# Building a Minibinder Against CheW, Substitution by Substitution

The target was CheW from Porticoccaceae, an adaptor protein that links chemoreceptors to the kinase CheA in bacterial chemotaxis. The binder was a helical minibinder of 74 residues.

Target sequence: MSVRSSSAFQTLVALDEYCRQGGARLPAQKEAIPTVSVICFVLDNTRYAVPFADVVELLEPPPCTRLPRVQDWVRGVANVRGRLLPIIDLAAYCGSSLTSAPKQQRVLVLDKHGIFVGLLVDEIVGMRHFPVDTFVEDAGTEKILSPYLEGGFRDGNRVWGLFRFAQLAGDMRFMNVTA

Starting binder sequence: MESEAERILRYLASQIERILETSSPEDIVKKVKERLNLAVILMPFESEEERERLRRFFEKYAERVEEAVERRRQ

This is the structural model for those sequences.
Amino acid sequence: MSVRSSSAFQTLVALDEYCRQGGARLPAQKEAIPTVSVICFVLDNTRYAVPFADVVELLEPPPCTRLPRVQDWVRGVANVRGRLLPIIDLAAYCGSSLTSAPKQQRVLVLDKHGIFVGLLVDEIVGMRHFPVDTFVEDAGTEKILSPYLEGGFRDGNRVWGLFRFAQLAGDMRFMNVTA
Amino acid sequence: MESEAERILRYLASQIERILETSSPEDIVKKVKERLNLAVILMPFESEEERERLRRFFEKYAERVEEAVERRRQ
């Protein structure tokens, strides 16, 4: 008989799942390490995290109206519940291309620093909670969003680069949409 | 109820207190700056209240670092 079918094994599996769901910590640790809540996304086959508080909404890419005389990375403008939302092809802005199928693509809606914008990305993986001690200062220099990152969170063999919308919003290239 | 930001600052404060107690003078400035930078990176979760709390956090530990470094001049 397999040990995996035993009551003890099933107890261990239940404890592991309980801990993954953010339940009570095992008693071996006196102080819990706090977490940072983020939305994890993929752009051009690379992993990023944006603070959950920065994101107003997640959308499937809405139909949008193309605009004349704007930079190529401006996809257009969409009407989202009565507000006009510029849709930015974030990969194109960085000099690259989206790599996912259109059905997988998503829009991160941000409304901060006086800017209301939708950022089109390859995939939204979901909300994650990273312990603060998984933070690393070097998210890697080969990420296309590198100018807009402040470190990242280590997740096994991978690092999710911490994307800072404030840094993008302060970039004059991003703010100059006219062509 | 303690917010995510308050939990993060409390955790970083405890780490800074340990650094001040256990590290050499050369390491104190570097290690505390690393934790203060981490507070800046992780804290701005959106309110003016959180920003002001971060400012007070900086002022407190800048002063404590100065005091710890001054002990070396004796």
């Amino acid at each position: 008989m397999s040990v995996r079918s035993s009551s003890a094994f099933q107890t261990l599996v239940a404890l592991d799942e309980y801990c993954r769901q953010g339940g009570a910590r095992l008693p071996a640790q006196k102080e819990a390490i706090p977490t940072v809540s983020v939305i994890c996304f993929v752009l051009d086959n690379t992993r990023y995290a944006v603070p959950f508080a920065d994101v107003v909404e997640l959308l499937e890419p809405p139909p949008c109206t193309r605009l004349p005389r704007v930079q190529d990375w401006v996809r257009g403008v969409a009407n989202v519940r009565g507000r006009l939302l510029p849709i930015i092809d974030l990969a194109a802005y960085c000099g690259s291309s989206l790599t996912s199928a259109p059905k997988q693509q998503r829009v991160l809606v941000l409304d901060k620093h006086g800017i209301f914008v939708g950022l089109l990305v390859d995939e939204i993986v979901g909300m994650r909670h990273f312990p603060v001690d998984t933070f690393v200062e070097d998210a890697g220099t080969e990420k296309i969003l590198s100018p807009y990152l402040e470190g990242g969170f280590r997740d096994g063999n991978r690092v999710w680069g911490l994307f800072r919308f404030a840094q993008l919003a302060g970039d004059m290239r991003f703010m100059n949409v006219t062509a | 109820m303690e917010s995510e930001a308050e939990r993060i600052l409390r955790y970083l404060a405890s780490q800074i207190e340990r650094i001040l107690e256990t590290s050499s003078p050369e390491d104190i400035v570097k290690k505390v700056k690393e934790r203060l930078n981490l507070a800046v990176i992780l804290m701005p979760f959106e309110s003016e209240e959180e920003r002001e709390r971060l400012r007070r956090f900086f002022e407190k530990y800048a002063e404590r670092v100065e005091e710890a470094v001054e002990r070396r001049r004796q």

The site joined several kinds of surface. The target's strand residues T35, V36 and S37 ran beside a loop holding I33 and P34. Nearby sat V132 on a helix, F135 in a loop, and the strand residues E150 and F153. It was thus a largely nonpolar surface with charged residues around it, including K112, E150 and R164.

In the starting model, three binder regions met this surface. On helix 1, E4 reached S37, while I8 and Y11 covered P34 and V132. On helix 2, L38, I41 and L42 gathered around F135. In the loop that followed, E46 lay against A53 and K112.

Every structure here is a model, and every verdict reflects a predicted interface quality with no experiment behind it. Each mutant was compared with the parent, meaning the best design up to that point. Y11F means that tyrosine 11 became phenylalanine.

## Y11F

The first mutant carried one substitution on the binder's helix 1. In the parent, Y11 packed against the target's I33, P34 and V132, all nonpolar. Phenylalanine kept the aromatic ring and removed only the hydroxyl.

The mutant was computed to be unfavorable, and the parent stayed. The model settled on no reliable placement, so F11 had no contacts to read. Tyrosine's listed contacts were all packing, which a phenylalanine could in principle supply, so they don't explain the loss.

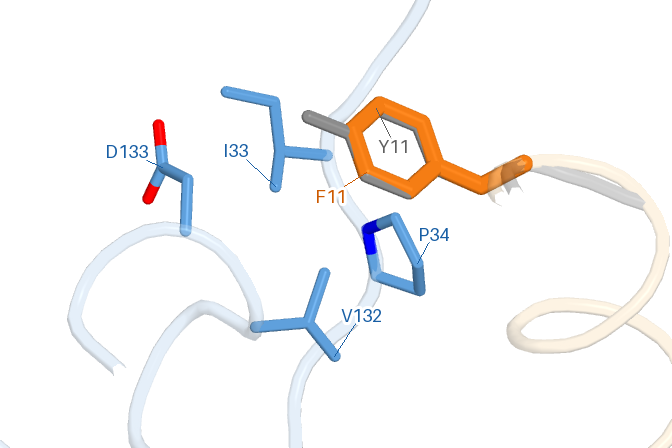
Close-up of Y11F laid onto the parent's pose, with the old side chain gray, the new one orange and target residues I33, P34, V132 and D133 blue. Only one of the repeated predictions is pictured each time, with dashes for its possible hydrogen bonds; the text counts only contacts that most of the models share.

## E4R

E4 sat near the start of helix 1. It packed on T35 and V36 of the target, and its side chain hydrogen-bonded to S37, both to the backbone and to the side chain. E4R replaced this acid with a longer, positively charged residue.

This too was computed to be unfavorable, and E4 was kept. No trustworthy pose emerged. A likely reason is that arginine, with its different size and charge, could not replace glutamate's bonds to S37.

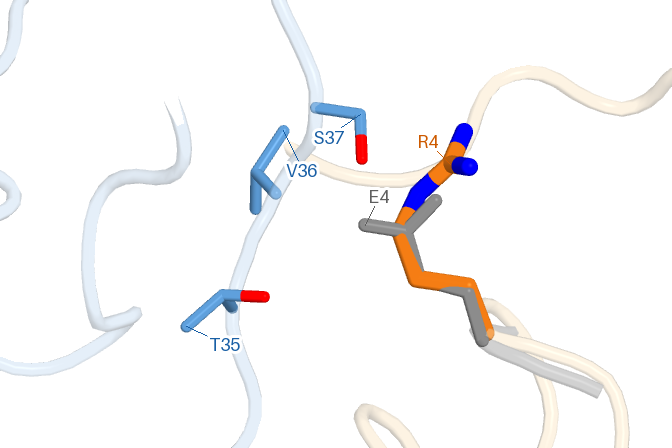
Close-up of E4R laid onto the parent's pose, with target residues T35, V36 and S37.

## E4H with E46P

Two substitutions came together here. E4H put an imidazole ring where the acid had bonded to S37. E46P changed the loop after helix 2, where E46 had packed on the target's A53 and K112, with the like charge of D54 close by.

The pair was computed to be unfavorable, so neither change was carried forward. With no dependable placement for either residue, the blame can't be divided. Losing the acid at position 4 may have contributed, as may losing the negative charge beside K112.

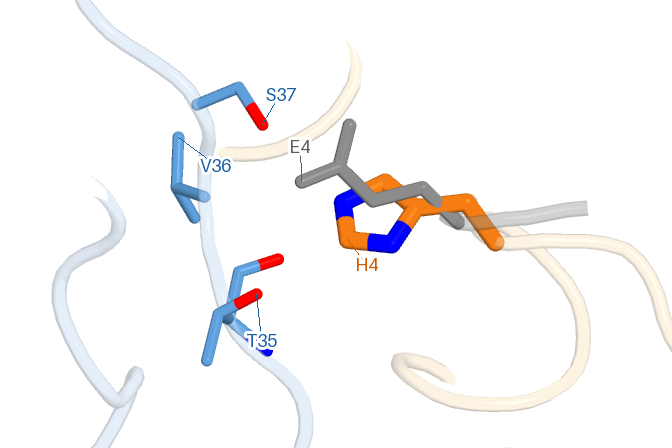
Close-up of E4H, with target residues T35, V36 and S37.

## E4D with R7A

E4D was the gentlest change at this position: the negative charge stayed, but the side chain became shorter. Alongside it, R7A trimmed a helix 1 arginine that had only grazed the target's P34.

The double mutant was computed to be unfavorable, and the parent stood. Again the model offered no firm pose. Aspartate may have been too short to keep glutamate's contacts with the strand, though R7A was never tested alone.

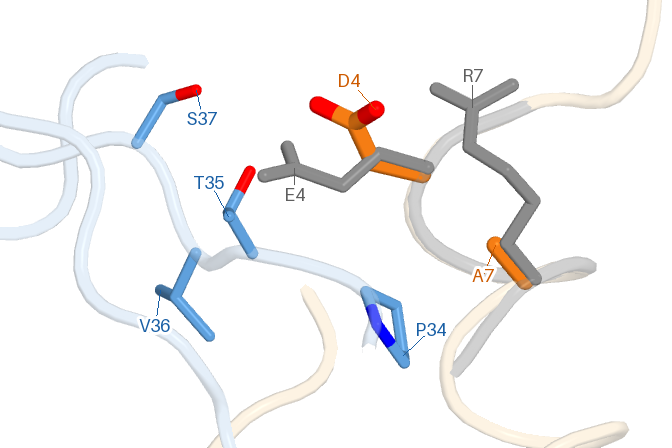
Close-up of E4D and R7A laid onto the parent's pose, with target residues P34, T35, V36 and S37.

## E4K with Y11N and V40M

Three substitutions arrived at once. E4K reversed the charge beside S37. Y11N put a small polar amide where the tyrosine ring had covered I33, P34 and V132. V40M enlarged a helix 2 side chain that had made only slight contact with the target's R164.

The mutant was computed to be unfavorable, and nothing was carried forward. It had no reliable pose. Asparagine is poorly suited to a nonpolar patch, which may have mattered, but the three effects can't be separated.

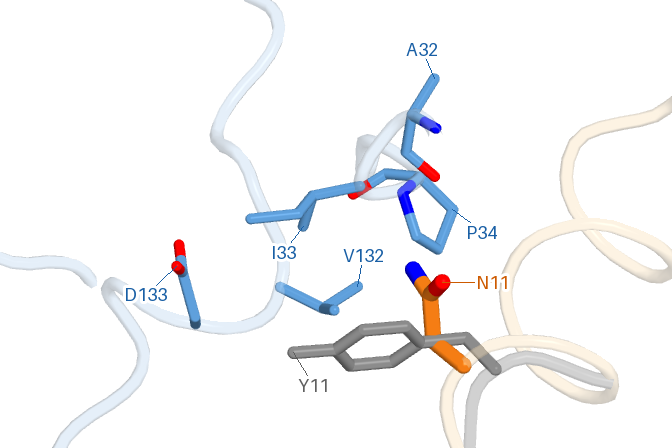
Close-up of Y11N laid onto the parent's pose, with target residues A32, I33, P34, V132 and D133.

## Y11F with E46V

Y11F returned, this time with E46V. The tyrosine still covered I33, P34 and V132, and E46 still lay against A53 and K112 near D54. Valine removed the loop residue's charge.

The verdict was the same as for Y11F alone: the mutant was computed to be unfavorable, and the parent remained. No settled pose appeared. E46V evidently did not rescue Y11F, but its own effect stays unknown.

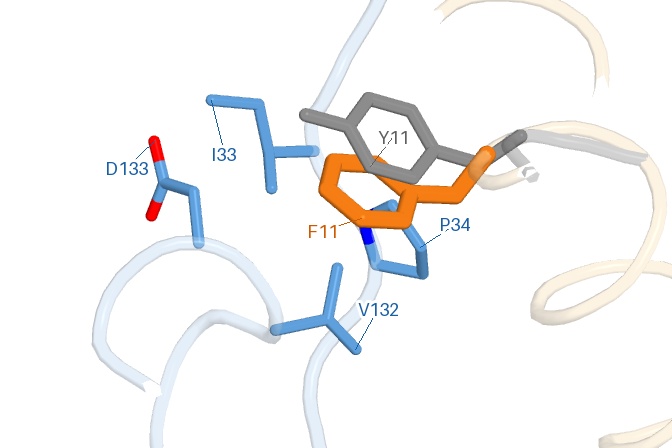
Close-up of Y11F laid onto the parent's pose, with target residues I33, P34, V132 and D133.

## E17A

E17 lay further along helix 1 and made no steady contact with the target. Alanine removed its charge and most of its side chain.

The mutant was computed to be favorable, so E17A was carried forward into a new parent. A17 itself only brushed the target's R25, but the whole pose shifted. R10 now packed on E31, E48 packed on A166, and the backbone of F45 hydrogen-bonded to K112. E4 lost its bond to the S37 side chain and kept the one to the S37 backbone. The improvement probably came from this resettling, since A17 touched so little.

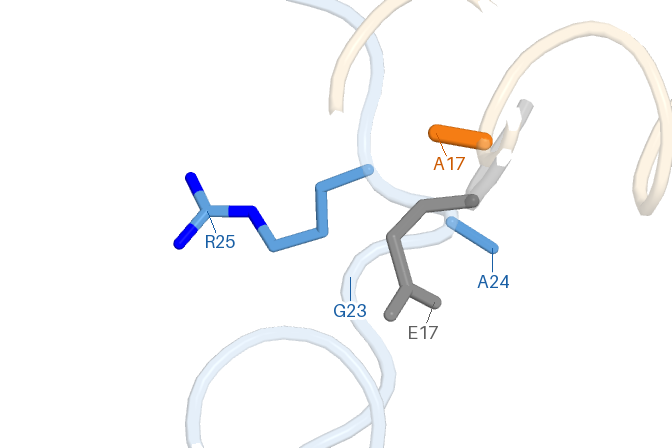
Close-up of E17A, with the old binder laid onto the new pose and target residues G23, A24 and R25.

## R64A

On helix 3, R64 packed on the target's D16 and formed a salt bridge with it, although the like charge of R20 was close. R64A removed the charged group entirely.

The result was computed to be unfavorable, and R64 stayed in the parent. A64 had only a faint contact with C19. The likely cause is plain: alanine could not form the salt bridge to D16, and this seems to have outweighed any relief from R20.

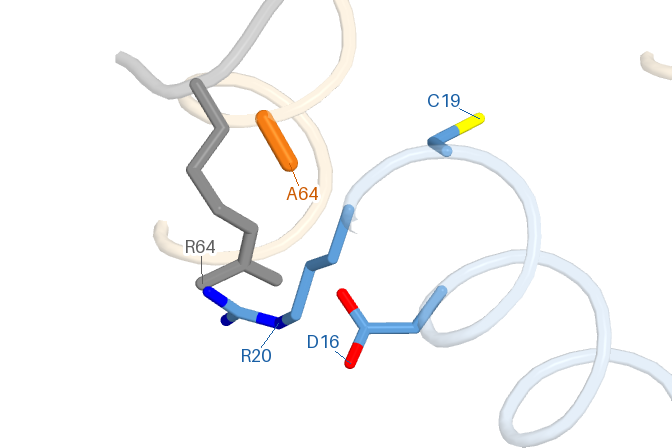
Close-up of R64A, with target residues D16, C19 and R20.

## Y11M with I41F

Y11M swapped the tyrosine over I33, P34 and V132 for a flexible, nonpolar chain. I41F changed helix 2, where I41 packed on F135 and E150 while its backbone hydrogen-bonded to R164.

This pair was computed to be strongly unfavorable, and the parent was untouched. Neither new residue had a reliable position. Methionine is nonpolar, so greasiness alone was apparently not enough at position 11, while phenylalanine may have been too bulky at 41. The shares can't be told apart.

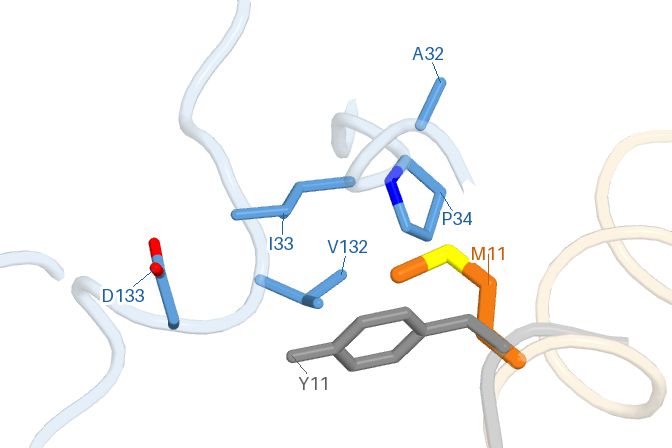
Close-up of Y11M laid onto the parent's pose, with target residues A32, I33, P34, V132 and D133.

## R51L

R51, on helix 3, had one notable feature: its positive charge lay close to the target's R164, also positive. Leucine took that charge away.

Even so, the mutant was computed to be unfavorable, and R51 was retained. L51 made no steady contact with the target. E4 regained its bond to the S37 side chain and packed on that residue, while E48 lost its packing on A166. These small exchanges don't account for the result.

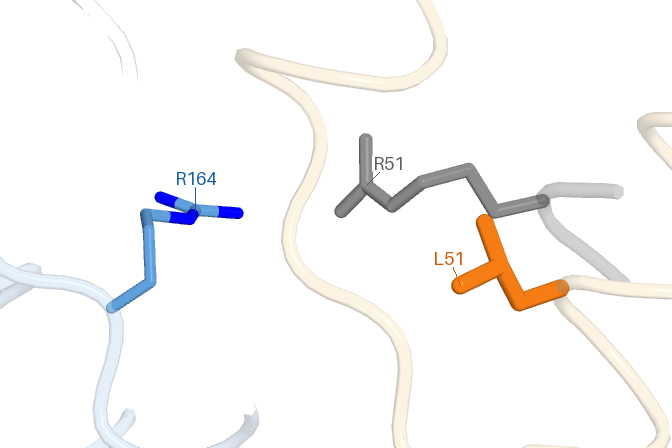
Close-up of R51L, with target residue R164.

## R10H with Y11L

Two neighbors on helix 1 changed together. R10 had packed on the target's E31, and Y11 still covered I33, P34 and V132. Histidine shortened the first side chain, and leucine replaced the second one's ring.

The double mutant was computed to be strongly unfavorable, so the parent stayed as it was. No dependable pose was found. Leucine, though nonpolar, lacks tyrosine's ring and hydroxyl, which may be part of the reason; R10H could also have contributed.

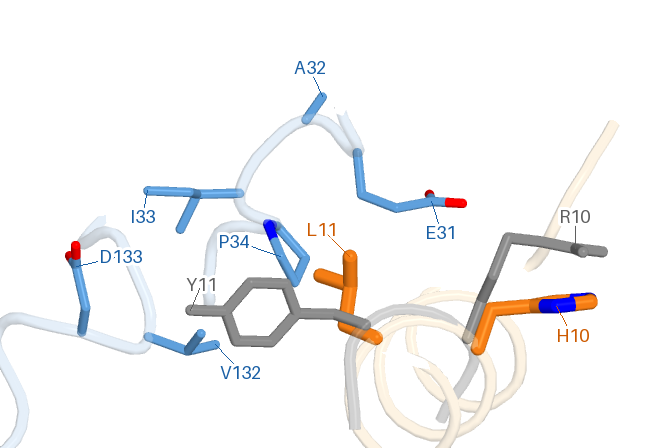
Close-up of Y11L and R10H laid onto the parent's pose, with target residues E31, A32, I33, P34, V132 and D133.

## L12Y

L12 sat beside Y11 on helix 1 but made no steady contact with the target. The substitution to tyrosine gave it a larger, aromatic side chain.

L12Y was computed to be strongly favorable and joined the parent. Y12 now packed on V132, and E4 again bonded to the S37 side chain. Because this was a single substitution, the gain belongs to it. The extra size probably let tyrosine reach a nonpolar residue that leucine had missed.

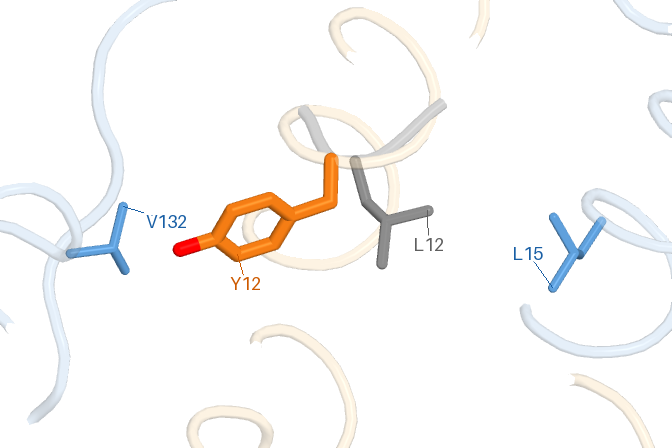
Close-up of L12Y, with target residues L15 and V132.

## N37R with L38H and A68F

This mutant had three substitutions. On helix 2, N37 had no steady contact with the target, and L38 packed on F135. On helix 3, A68 also lacked a steady contact. They became arginine, histidine and phenylalanine.

Together they were computed to be favorable, and all three were carried forward. R37 formed a salt bridge with the target's E137. H38 kept F135 and added packing and a hydrogen bond to E137. F68 packed on Y18, C19 and G22. There were losses too, including E4's packing on V36 and its bond to the S37 side chain. New charge pairing and new aromatic packing both look plausible as causes, but the contributions weren't isolated.

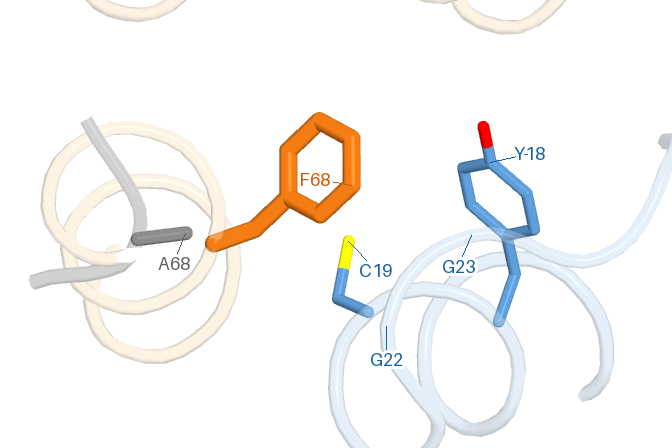
Close-up of A68F, with target residues Y18, C19, G22 and G23.

## L54M with Y61F

Both substitutions fell on helix 3. L54 packed on the target's F9, and Y61 packed on L15 and D16. Methionine kept the first side chain nonpolar, and phenylalanine removed the second one's hydroxyl.

The pair was computed to be favorable, and both changes entered the parent. M54 still packed on F9. F61 kept L15 and D16 and added L12, which F57 also now touched, although L9 and A13 let go of it. Losing a polar group near leucines may have helped, but L54M can't be excluded as a contributor.

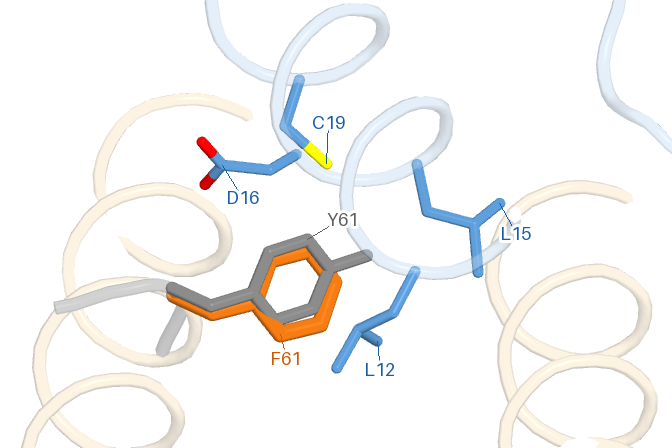
Close-up of Y61F, with target residues L12, L15, D16 and C19.

## E6V with Y11G

E6, on helix 1, packed on the target's S6. Valine made it nonpolar. At the same time, Y11G removed the whole side chain that had covered I33, P34 and V132.

The mutant was computed to be unfavorable, and neither substitution was kept. V6 held S6 and added V3, but G11 merely skimmed A32 and P34. Elsewhere, I8 lost P34, R10 lost E31, and S14 lost its hydrogen bond to the backbone of Q29. The missing bulk at 11 is a likely cause, with E6V's share unresolved.

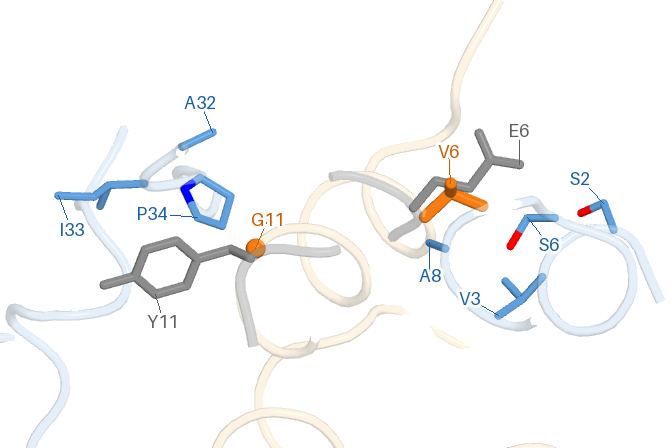
Close-up of Y11G and E6V, with target residues S2, V3, S6, A8, A32, I33 and P34.

## E34R

E34, on helix 2, lightly touched the target's E137, a residue of the same charge. Arginine reversed the binder's charge there.

The change was computed to be neutral, and the parent kept E34. R34 touched E137 just as lightly, and R64 lost its packing on D16. Opposite charges might be expected to help, but such slight contact probably left little to gain.

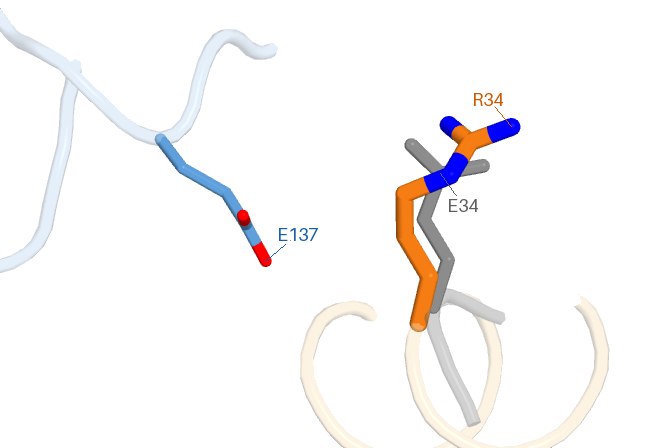
Close-up of E34R, with target residue E137.

## F61M

F61 packed on the target's L12, L15 and D16. Methionine offered a flexible nonpolar chain in place of the ring.

This substitution was also computed to be neutral, and F61 remained. M61 packed on the same three residues, which fits the even result: here, a ring seemed unnecessary.

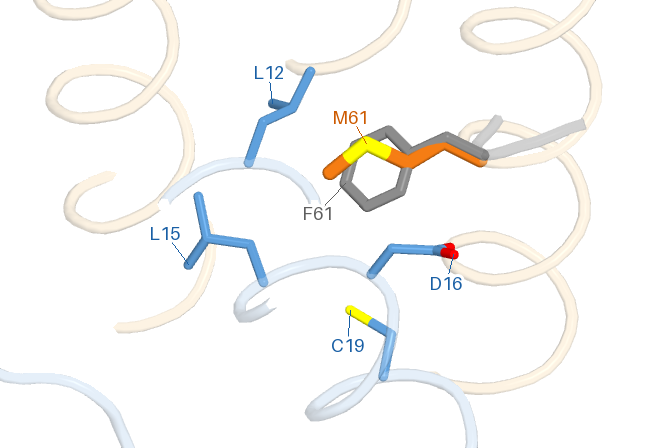
Close-up of F61M, with target residues L12, L15, D16 and C19.

## The Best Design

The best design overall was the parent that emerged from L54M with Y61F. It carried E17A, L12Y, N37R, L38H, A68F, L54M and Y61F, and was computed to be strongly favorable relative to the start.

Final binder sequence: MESEAERILRYYASQIARILETSSPEDIVKKVKERLRHAVILMPFESEEERERMRRFFEKFAERVEEFVERRRQ

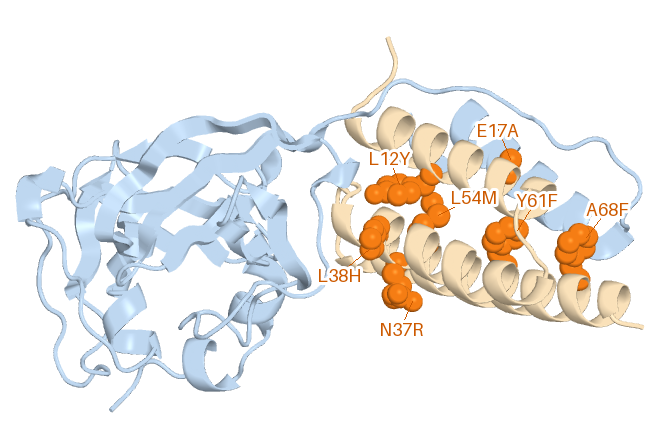
The whole final complex, with the target pale blue, the binder pale orange and the side chains that differ from the start shown as orange spheres.

## What This Target Wants from a Binder

The predictions favor a tyrosine at position 11, over I33, P34 and V132. Phenylalanine was unfavorable by itself, and asparagine, methionine, leucine and glycine were unfavorable in combinations. A second tyrosine at 12, packing on V132, brought a strong predicted gain.

At position 4, they favor glutamate, whose bond to the S37 backbone persisted in the final model. Arginine failed alone; histidine, aspartate and lysine failed only in company, so the case against them is weaker.

On helix 3, R64 is best kept for its salt bridge with D16. Position 61 suits a large nonpolar side chain, either phenylalanine or methionine, against L12 and L15. Phenylalanine at 68, against Y18 and C19, looks promising, as do arginine at 37 and histidine at 38 near E137, though those three were only tested together.

Some cautions follow. Removing a charge is not reliably helpful: E17A was favorable, but R51L was not, despite the nearby R164. Nor does reversing a charge help much where contact is slight, as E34R showed. The predictions favor keeping the anchors at 4, 11 and 64, and adding nonpolar bulk where it can reach the target's own nonpolar residues.